User: What is the target, and where does the binder sit on it?

Model: It is a predicted transcriptional regulator from the Terrabacteria group, possibly just one domain of the protein. The binder, a nanobody, is modelled against a site formed by a loop near the target's N-terminus and several helices. All structures and binding outcomes here come from computation, not from measurement.

User: Here are the sequences, each numbered sequentially rather than by an antibody scheme.

Target: MKFNPAIPIYLQIMDSLEKDIVTGTLHRGERIDSVRALADKFGVNLNTMQRACSELERQGILVTQRGIGRFVTEDDAVISSLKKAMTRQIVEEFKNGMKSIGHSNSDIVKIISEALKE

Starting nanobody: QVQLQESGGGLVQAGGSLRLSCAASGNLSSFKYPGWYRQAPGKERELVAGITNDGTTDYADSVKGRFTISRDNAKNTVYLQMNSLKPEDTAVYYCAVFRRSFLLGGWSGSYWGQGTQVTVSS

Predicted starting complex, target first:
Amino acid sequence: MKFNPAIPIYLQIMDSLEKDIVTGTLHRGERIDSVRALADKFGVNLNTMQRACSELERQGILVTQRGIGRFVTEDDAVISSLKKAMTRQIVEEFKNGMKSIGHSNSDIVKIISEALKE
Amino acid sequence: QVQLQESGGGLVQAGGSLRLSCAASGNLSSFKYPGWYRQAPGKERELVAGITNDGTTDYADSVKGRFTISRDNAKNTVYLQMNSLKPEDTAVYYCAVFRRSFLLGGWSGSYWGQGTQVTVSS
Repeated sequence: MKFNPAIPIYLQIMDSLEKDIVTGTLHRGERIDSVRALADKFGVNLNTMQRACSELERQGILVTQRGIGRFVTEDDAVISSLKKAMTRQIVEEFKNGMKSIGHSNSDIVKIISEALKE
Repeated sequence: QVQLQESGGGLVQAGGSLRLSCAASGNLSSFKYPGWYRQAPGKERELVAGITNDGTTDYADSVKGRFTISRDNAKNTVYLQMNSLKPEDTAVYYCAVFRRSFLLGGWSGSYWGQGTQVTVSS
């Protein structure tokens, strides 16, 4: 994974794991790799990976079961909230892009409505 | 597209305090990880402090306990309270925000202010 050096690495790891959870690459309730195994996969030090995982736990996205491991939450509300936040970002990115080349709001509605036809 | 305007820099004696402000022309809540960076002459730009949308803060080790980052979403402004200033804090301070792009992946957009000079005399 390629990191932007201006942003703390642990935040970028969190973004990657959140995307995997929302897309279903990591399933609800799935056991995730250990902090050491994840650190090796991302090419980061253990402390950085631990901070990323700890923040995801604080947010309720990951859940630790003592003596067993760390799991993706089973809580649909948490996953739905994460997906809603990503959806809003995608919509804003789309709107900004369309406006930057001169489309009005009514143009955007017409264009996306037509694009969604099969 | 956002424009960032820093203010509050200046000359201060060691041990003194300054408060930097970064006013955004656009909706600051649409961007991620507003933060302060600094660049001293002959050195690379470094993160000083950053704040996430949920309030988690990060600080460079050299400023922990002395600097405090905060944000006021109603005013579209990010602040850096700098206390117990040292000559090594002398630098141009830049405000930055970032855009996470789902389509491009990761943190692909960055927006920077023009910078404000902070000079700490002994």

The start is our baseline. What happens with Y33→E and S101→Y in the nanobody?

Model: Y33, in CDR1, rests against the target's P8 and L11, while S101, in CDR3, hydrogen-bonds to the target's E93. Predicted binding is greatly reduced, and no reliable pose emerges. A charge probably suits that nonpolar patch poorly, though either replacement could be responsible.

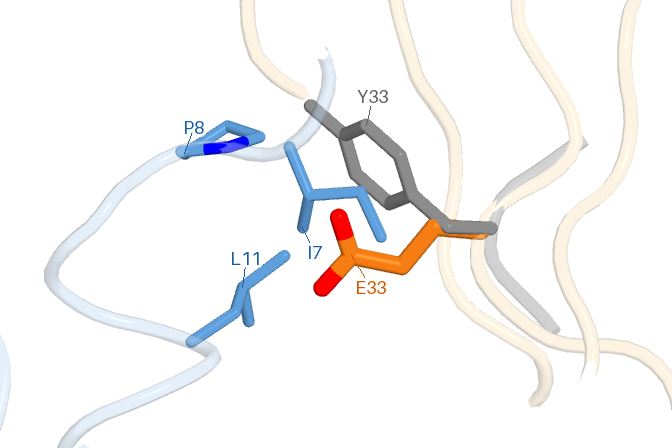
Y33→E laid onto the baseline pose near I7, P8 and L11, with the old side chain gray, the new one orange and target residues blue. Only one of the repeated predictions is pictured each time, with dashes for its possible hydrogen bonds; the discussion ignores those that don't recur across predictions.

User: What about D54→Y with T56→F?

Model: Both lie in CDR2 and engage the target's R58, D54 by a salt bridge and T56 by a hydrogen bond. D54 also sits near the target's like-charged E55. The modelled interface deteriorates sharply, leaving the nanobody's placement uncertain. Two large rings may crowd this polar edge.

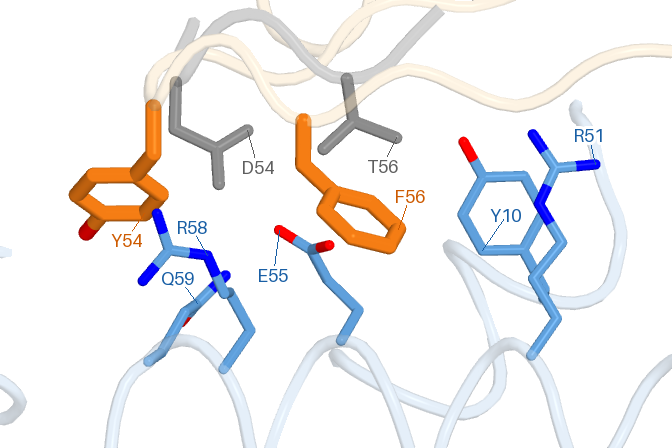
D54→Y and T56→F near the target's R51, E55 and R58.

User: And Y33→I together with F98→Y?

Model: Y33 covers the target's P8 and L11, and F98, in CDR3, lies against its A6 and I7. This pair comes out far behind in the prediction, without a dependable pose. Losing the ring at 33 or bringing a hydroxyl to a nonpolar contact might each disrupt the fit.

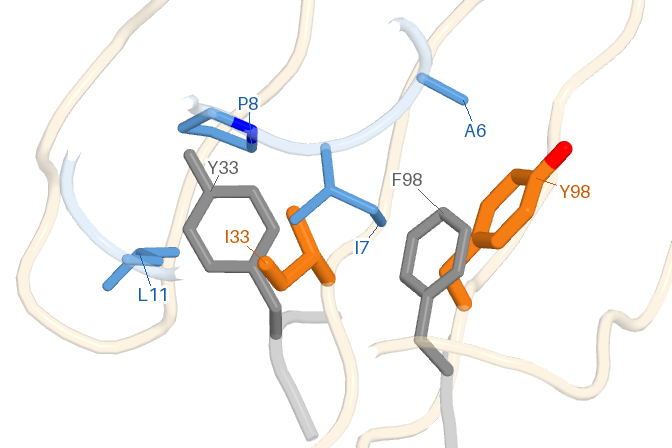
Y33→I and F98→Y beside the target's A6, I7, P8 and L11.

User: How do F102→L and W107→Y fare in CDR3?

Model: F102 touches the target's I90. W107 contacts I7, Q12 and D15, hydrogen-bonding to D15 and, through its backbone, to N4. Predicted binding is essentially unchanged, so the baseline stays. L102 meets M86, Q89 and I90, while Y107 retains the hydrogen bonds and the I7 and Q12 contacts. The smaller residues apparently do much the same jobs.

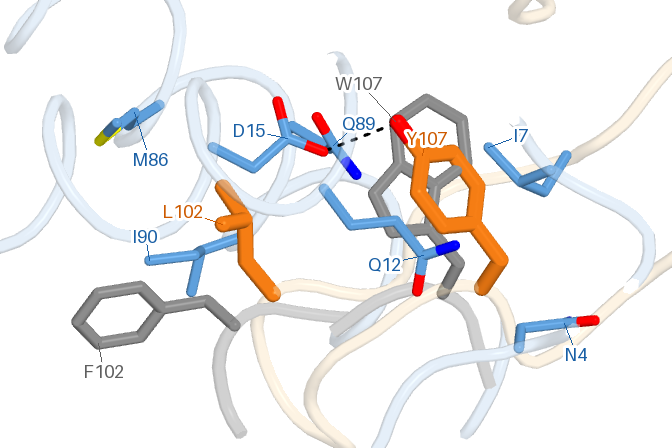
F102→L and W107→Y with the target's I7, Q12, D15 and I90.

User: What does T52→L do alone?

Model: T52, in CDR2, sits against the target's L11. The modelled interface deteriorates severely, and the complex cannot be placed with confidence. Leucine might seem a natural partner for another leucine, but this spot probably lacks room for a longer side chain.

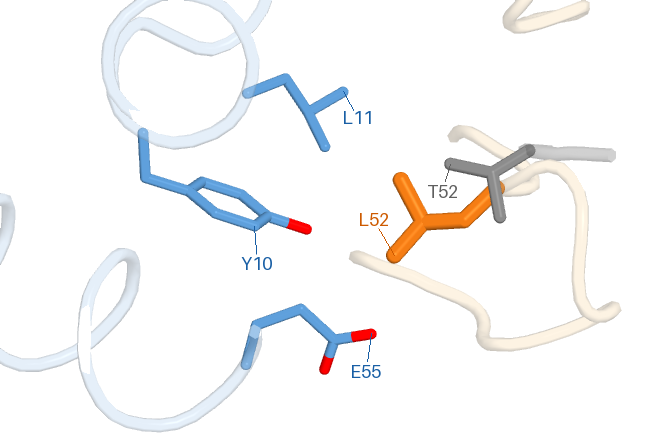
T52→L near the target's Y10, L11 and E55.

User: Suppose we make R100→K and S101→E.

Model: R100, in CDR3, forms a salt bridge with the target's D15 and a hydrogen bond to its backbone, and S101 bonds to E93. The pair comes out about level in the prediction and is not kept. K100 preserves the salt bridge. E101 puts like charges together at E93, perhaps offset by new backbone hydrogen bonds from K100 to Q89 and from the nanobody's L103 to E93.

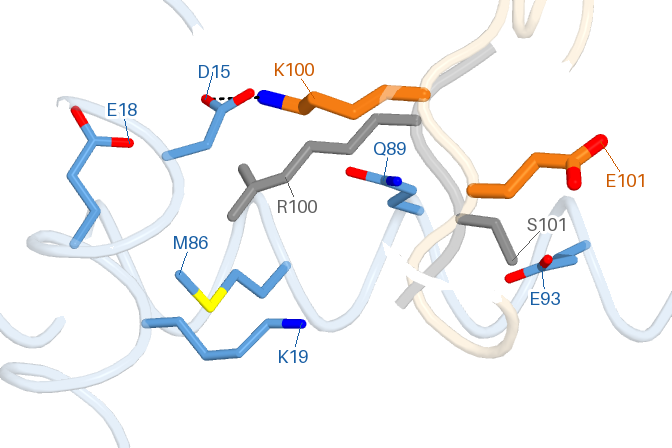
R100→K and S101→E near the target's D15, Q89 and E93.

User: What about F98→R with R100→S?

Model: F98 covers the target's A6 and I7, and R100 pairs with D15. Predicted binding is much reduced, with no trustworthy pose. Plausible causes are a charge pushed against nonpolar residues, the loss of a partner for D15, or both.

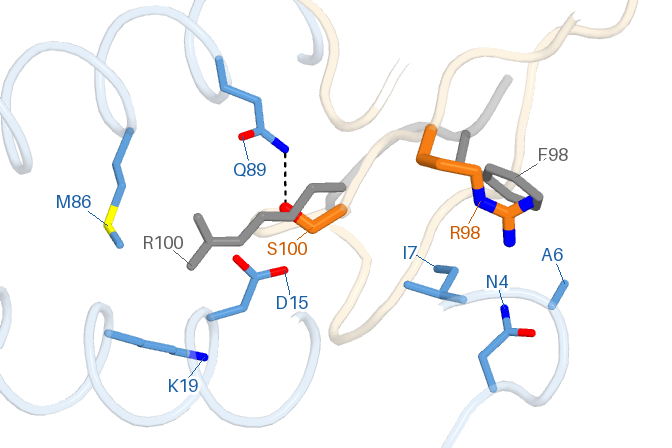
F98→R and R100→S near the target's A6, I7 and D15.

User: And Y33→K with L103→I?

Model: Y33 lies on the target's P8 and L11, and L103, in CDR3, leans on E93. The variant falls far behind in the prediction and has no settled placement. Every non-aromatic residue tried at 33 has accompanied a steep drop, suggesting that the ring matters, although each came with a second replacement.

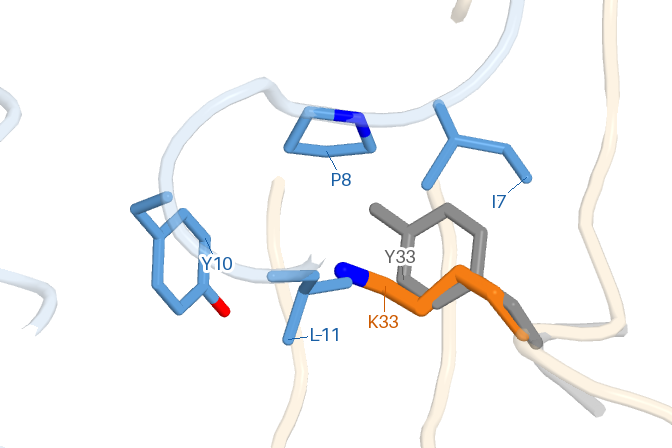
Y33→K laid onto the baseline pose beside the target's I7, P8 and L11.

User: What happens with D58→W alone?

Model: The nanobody's D58, in CDR2, touches and hydrogen-bonds to the target's Y10 and forms a salt bridge with R51. Predicted binding is reduced, and the pose becomes uncertain. Tryptophan cannot pair with R51 as aspartate does, and it may be too bulky here.

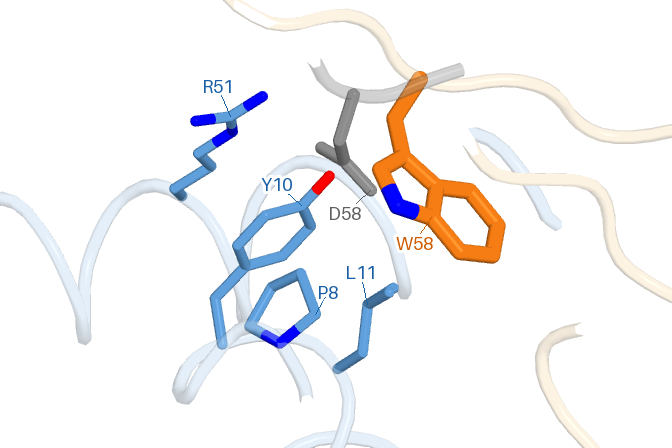
D58→W near the target's P8, Y10 and R51.

User: How about Y33→F with P34→L?

Model: In CDR1, Y33 contacts the target's P8 and L11, while P34 has no lasting target contact. The modelled interface improves, and this becomes the baseline. F33 also reaches I7, while L34 stays off the target. The nanobody's K32 gains a salt bridge with D15, and L103 a backbone hydrogen bond to E93. Dropping the hydroxyl may suit the nonpolar patch, or replacing proline may resettle the loop; the trial cannot separate them.

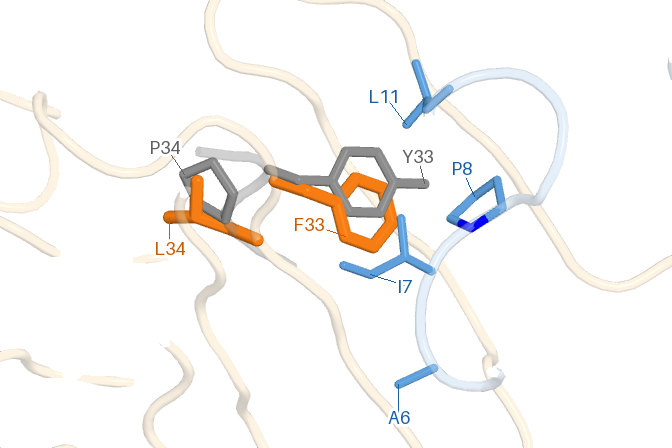
Y33→F and P34→L with the target's I7, P8 and L11.

User: From there, what do F33→W and D58→G do?

Model: F33 spans the target's I7, P8 and L11, and D58 engages P8, Y10 and R51. This variant comes out behind in the prediction. W33 loses I7, G58 makes no persistent contact, and the nanobody's R100 loses its salt bridge with D15. An oversized ring or the gap left at 58 could explain the decline.

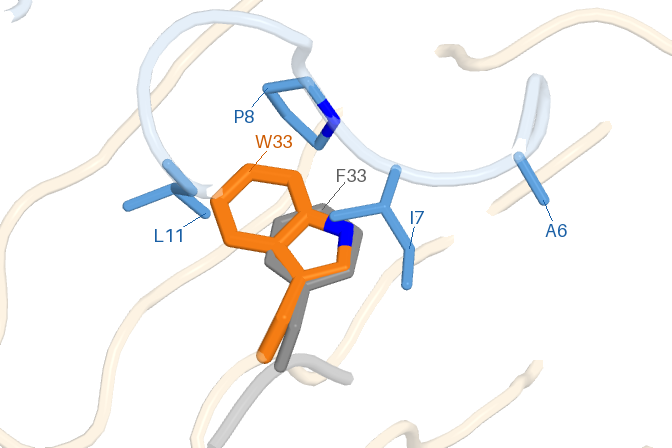
F33→W beside the target's I7, P8 and L11.

User: What about R100→K by itself?

Model: R100 lies against the target's D15 in a salt bridge. Predicted binding holds steady, and the baseline keeps arginine. K100 maintains that bridge and adds a backbone hydrogen bond to Q89, while the nanobody's K32 loses its own bridge to D15. Either positive side chain seems to serve.

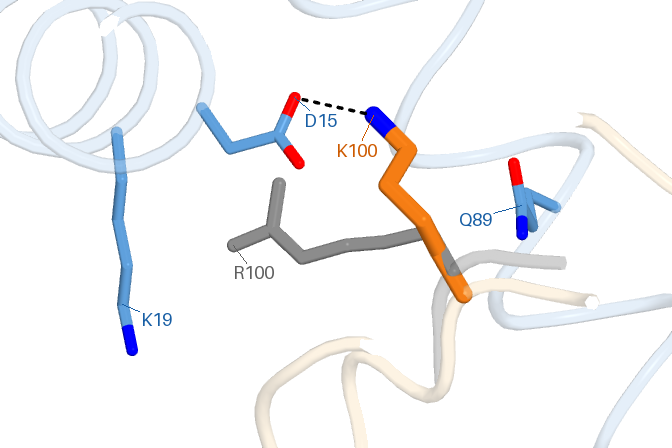
R100→K near the target's D15, K19 and Q89.

User: And K32→Y with N53→H?

Model: K32 pairs with the target's D15, while N53, in CDR2, has no regular target contact. The modelled interface is about as good as before, and neither replacement is kept. Y32 only grazes L11, H53 stays clear, and the nanobody's W107 loses its D15 contact and its hydrogen bond to N4. Those interactions appear dispensable in this setting.

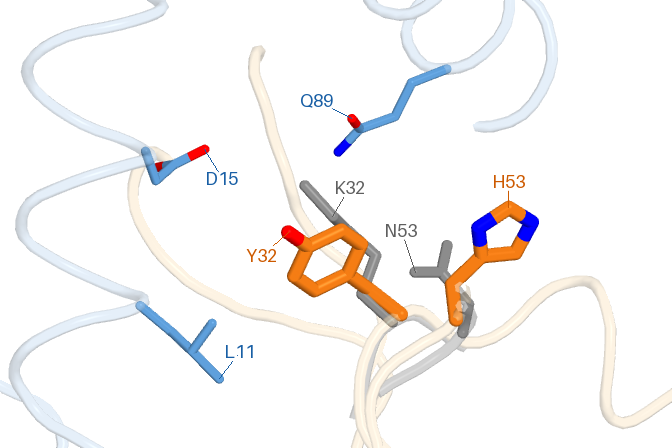
K32→Y and N53→H with the target's L11, D15 and Q89.

User: How do T56→S and F98→L fare?

Model: T56 now only brushes the target's Y10, R51, E55 and R58, while F98 covers A6 and I7. The modelled interface deteriorates greatly. S56 remains peripheral, and L98 keeps I7 but loses A6. The nanobody's D58 loses its hydrogen bond to Y10, and W107 its bond to N4 and contact with Q12. A poorer fit at 98 may loosen the wider interface, though that replacement is not isolated.

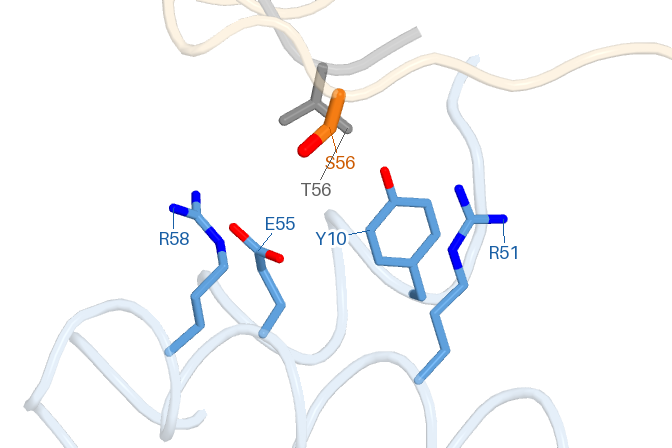
T56→S near the target's Y10, R51, E55 and R58.

User: What about T56→F with L103→R?

Model: T56 makes those same light contacts, and L103 rests on the target's E93 with a backbone hydrogen bond. Predicted binding is reduced. F56 settles against Y10, L11 and E55, but R103 finds no stable contact despite the acidic E93, and the nanobody's W107 loses its hydrogen bond to D15. These losses may outweigh the added packing.

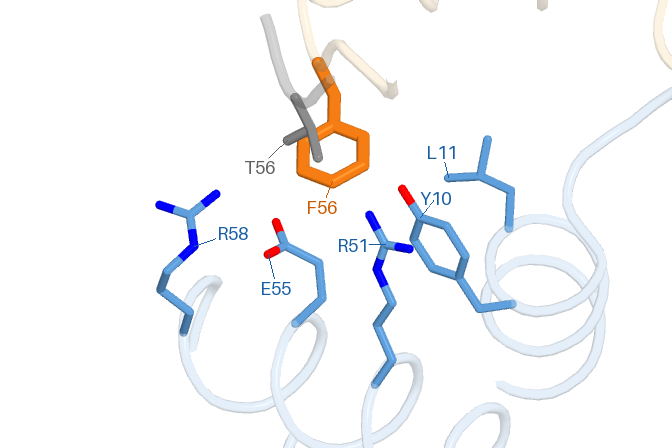
T56→F against the target's Y10, L11 and E55.

User: And S30→T with K32→R?

Model: In CDR1, S30 has no sustained target contact, and K32 forms a salt bridge with the target's D15. The pair comes out ahead in the prediction and becomes the baseline. R32 keeps the bridge, and T30 stays off the target. The nanobody's W107 now rests against N4 but loses its hydrogen bonds and its D15 contact. These contacts do not explain the gain.

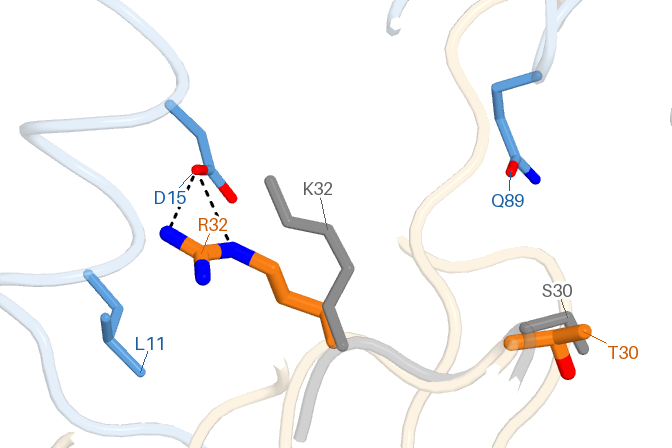
S30→T and K32→R with the target's L11, D15 and Q89.

User: What does F102→W do?

Model: In this baseline, F102 contacts the target's M86, Q89 and I90, and its backbone bonds to E93. Predicted binding is improved, so the replacement is carried forward. W102 keeps M86, Q89 and I90, extends to D15 and K19, and hydrogen-bonds to Q89. The larger ring probably fills the space between two helices more fully.

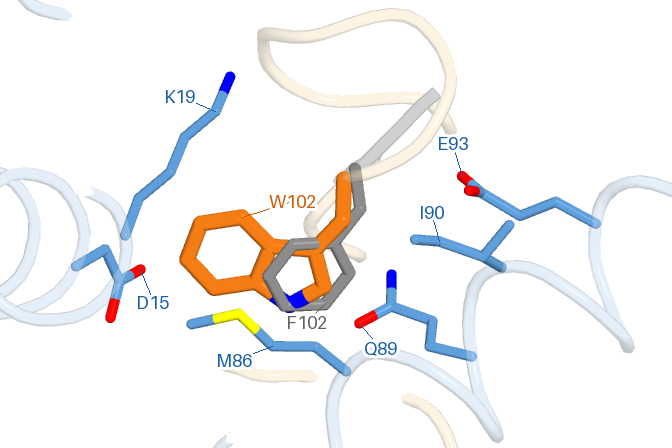
F102→W among the target's D15, K19, M86, Q89 and I90.

User: How about D58→L?

Model: D58 touches and hydrogen-bonds to the target's Y10 and pairs with R51. The two designs come out roughly even in the prediction, and aspartate stays. L58 gives up the polar interactions but lies against P8 and Y10. Nonpolar contact apparently compensates, so tryptophan's earlier result more likely reflects bulk than lost charge.

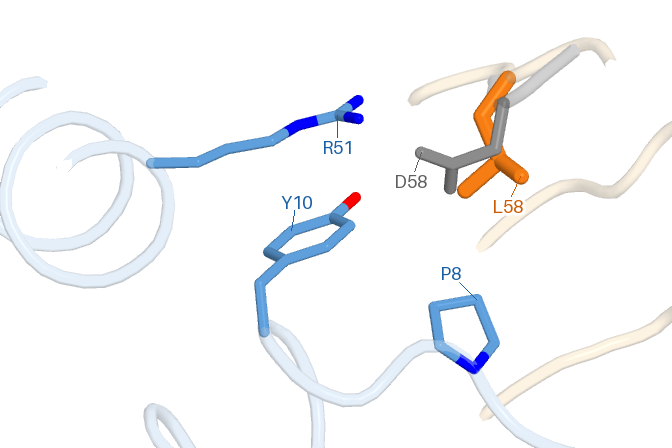
D58→L beside the target's P8, Y10 and R51.

User: And D54→T with F98→Y?

Model: D54 now hydrogen-bonds to the target's Q59, still close to E55, and F98 covers A6 and I7. Predicted binding is sharply reduced. T54 bonds to R58, and the nanobody's R32 and T56 gain polar contacts with E18 and E55 respectively, yet Y98 loses A6. Leucine at 98 lost it too, making that contact a likely factor, though D54→T may contribute.

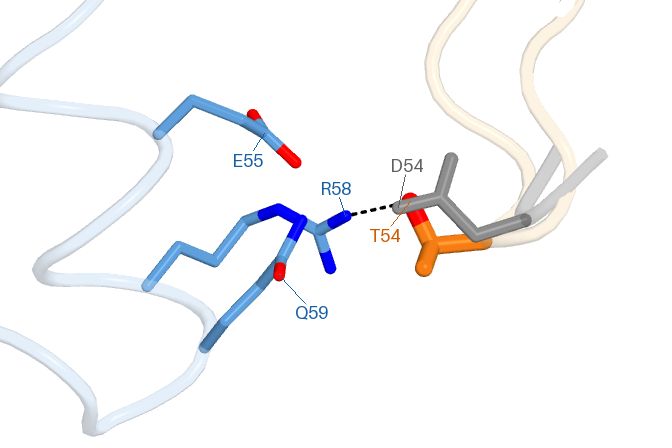
D54→T near the target's E55, R58 and Q59.

User: Which design is best overall, and what does this target want?

Model: The best carries S30→T, K32→R, Y33→F, P34→L and F102→W. It comes out far ahead of the start in the prediction, with a confidently modelled interface.

Final nanobody: QVQLQESGGGLVQAGGSLRLSCAASGNLSTFRFLGWYRQAPGKERELVAGITNDGTTDYADSVKGRFTISRDNAKNTVYLQMNSLKPEDTAVYYCAVFRRSWLLGGWSGSYWGQGTQVTVSS

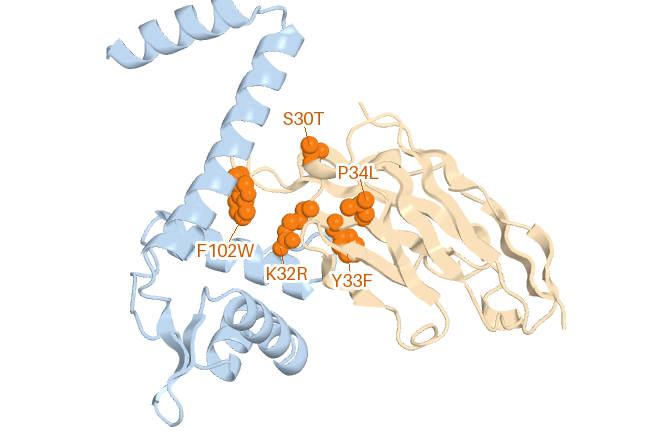
The final complex, with the target pale blue, the nanobody pale orange and side chains that differ from the start as orange spheres.

The predictions favor nonpolar cover over the target's A6, I7, P8 and L11, with phenylalanine at nanobody positions 33 and 98 and a compact threonine at 52. Framework residues Y37 and L47, never varied, also contact A6 and P8. Around the target's D15 they favor positive charge, with arginine or lysine at 100 and arginine at 32, though the latter appears less essential. Tryptophan at 102, reaching from D15 and K19 to M86, Q89 and I90, is the one gain traced to a single replacement, and L103 beside it covers I90 and E93. Position 58 accepts aspartate or leucine against the target's Y10.

The predictions argue against leucine at 52 and tryptophan at 58, where space seems limited. On the weaker evidence of paired replacements, they also disfavor charged or non-aromatic residues at 33, and replacing F98 or D54.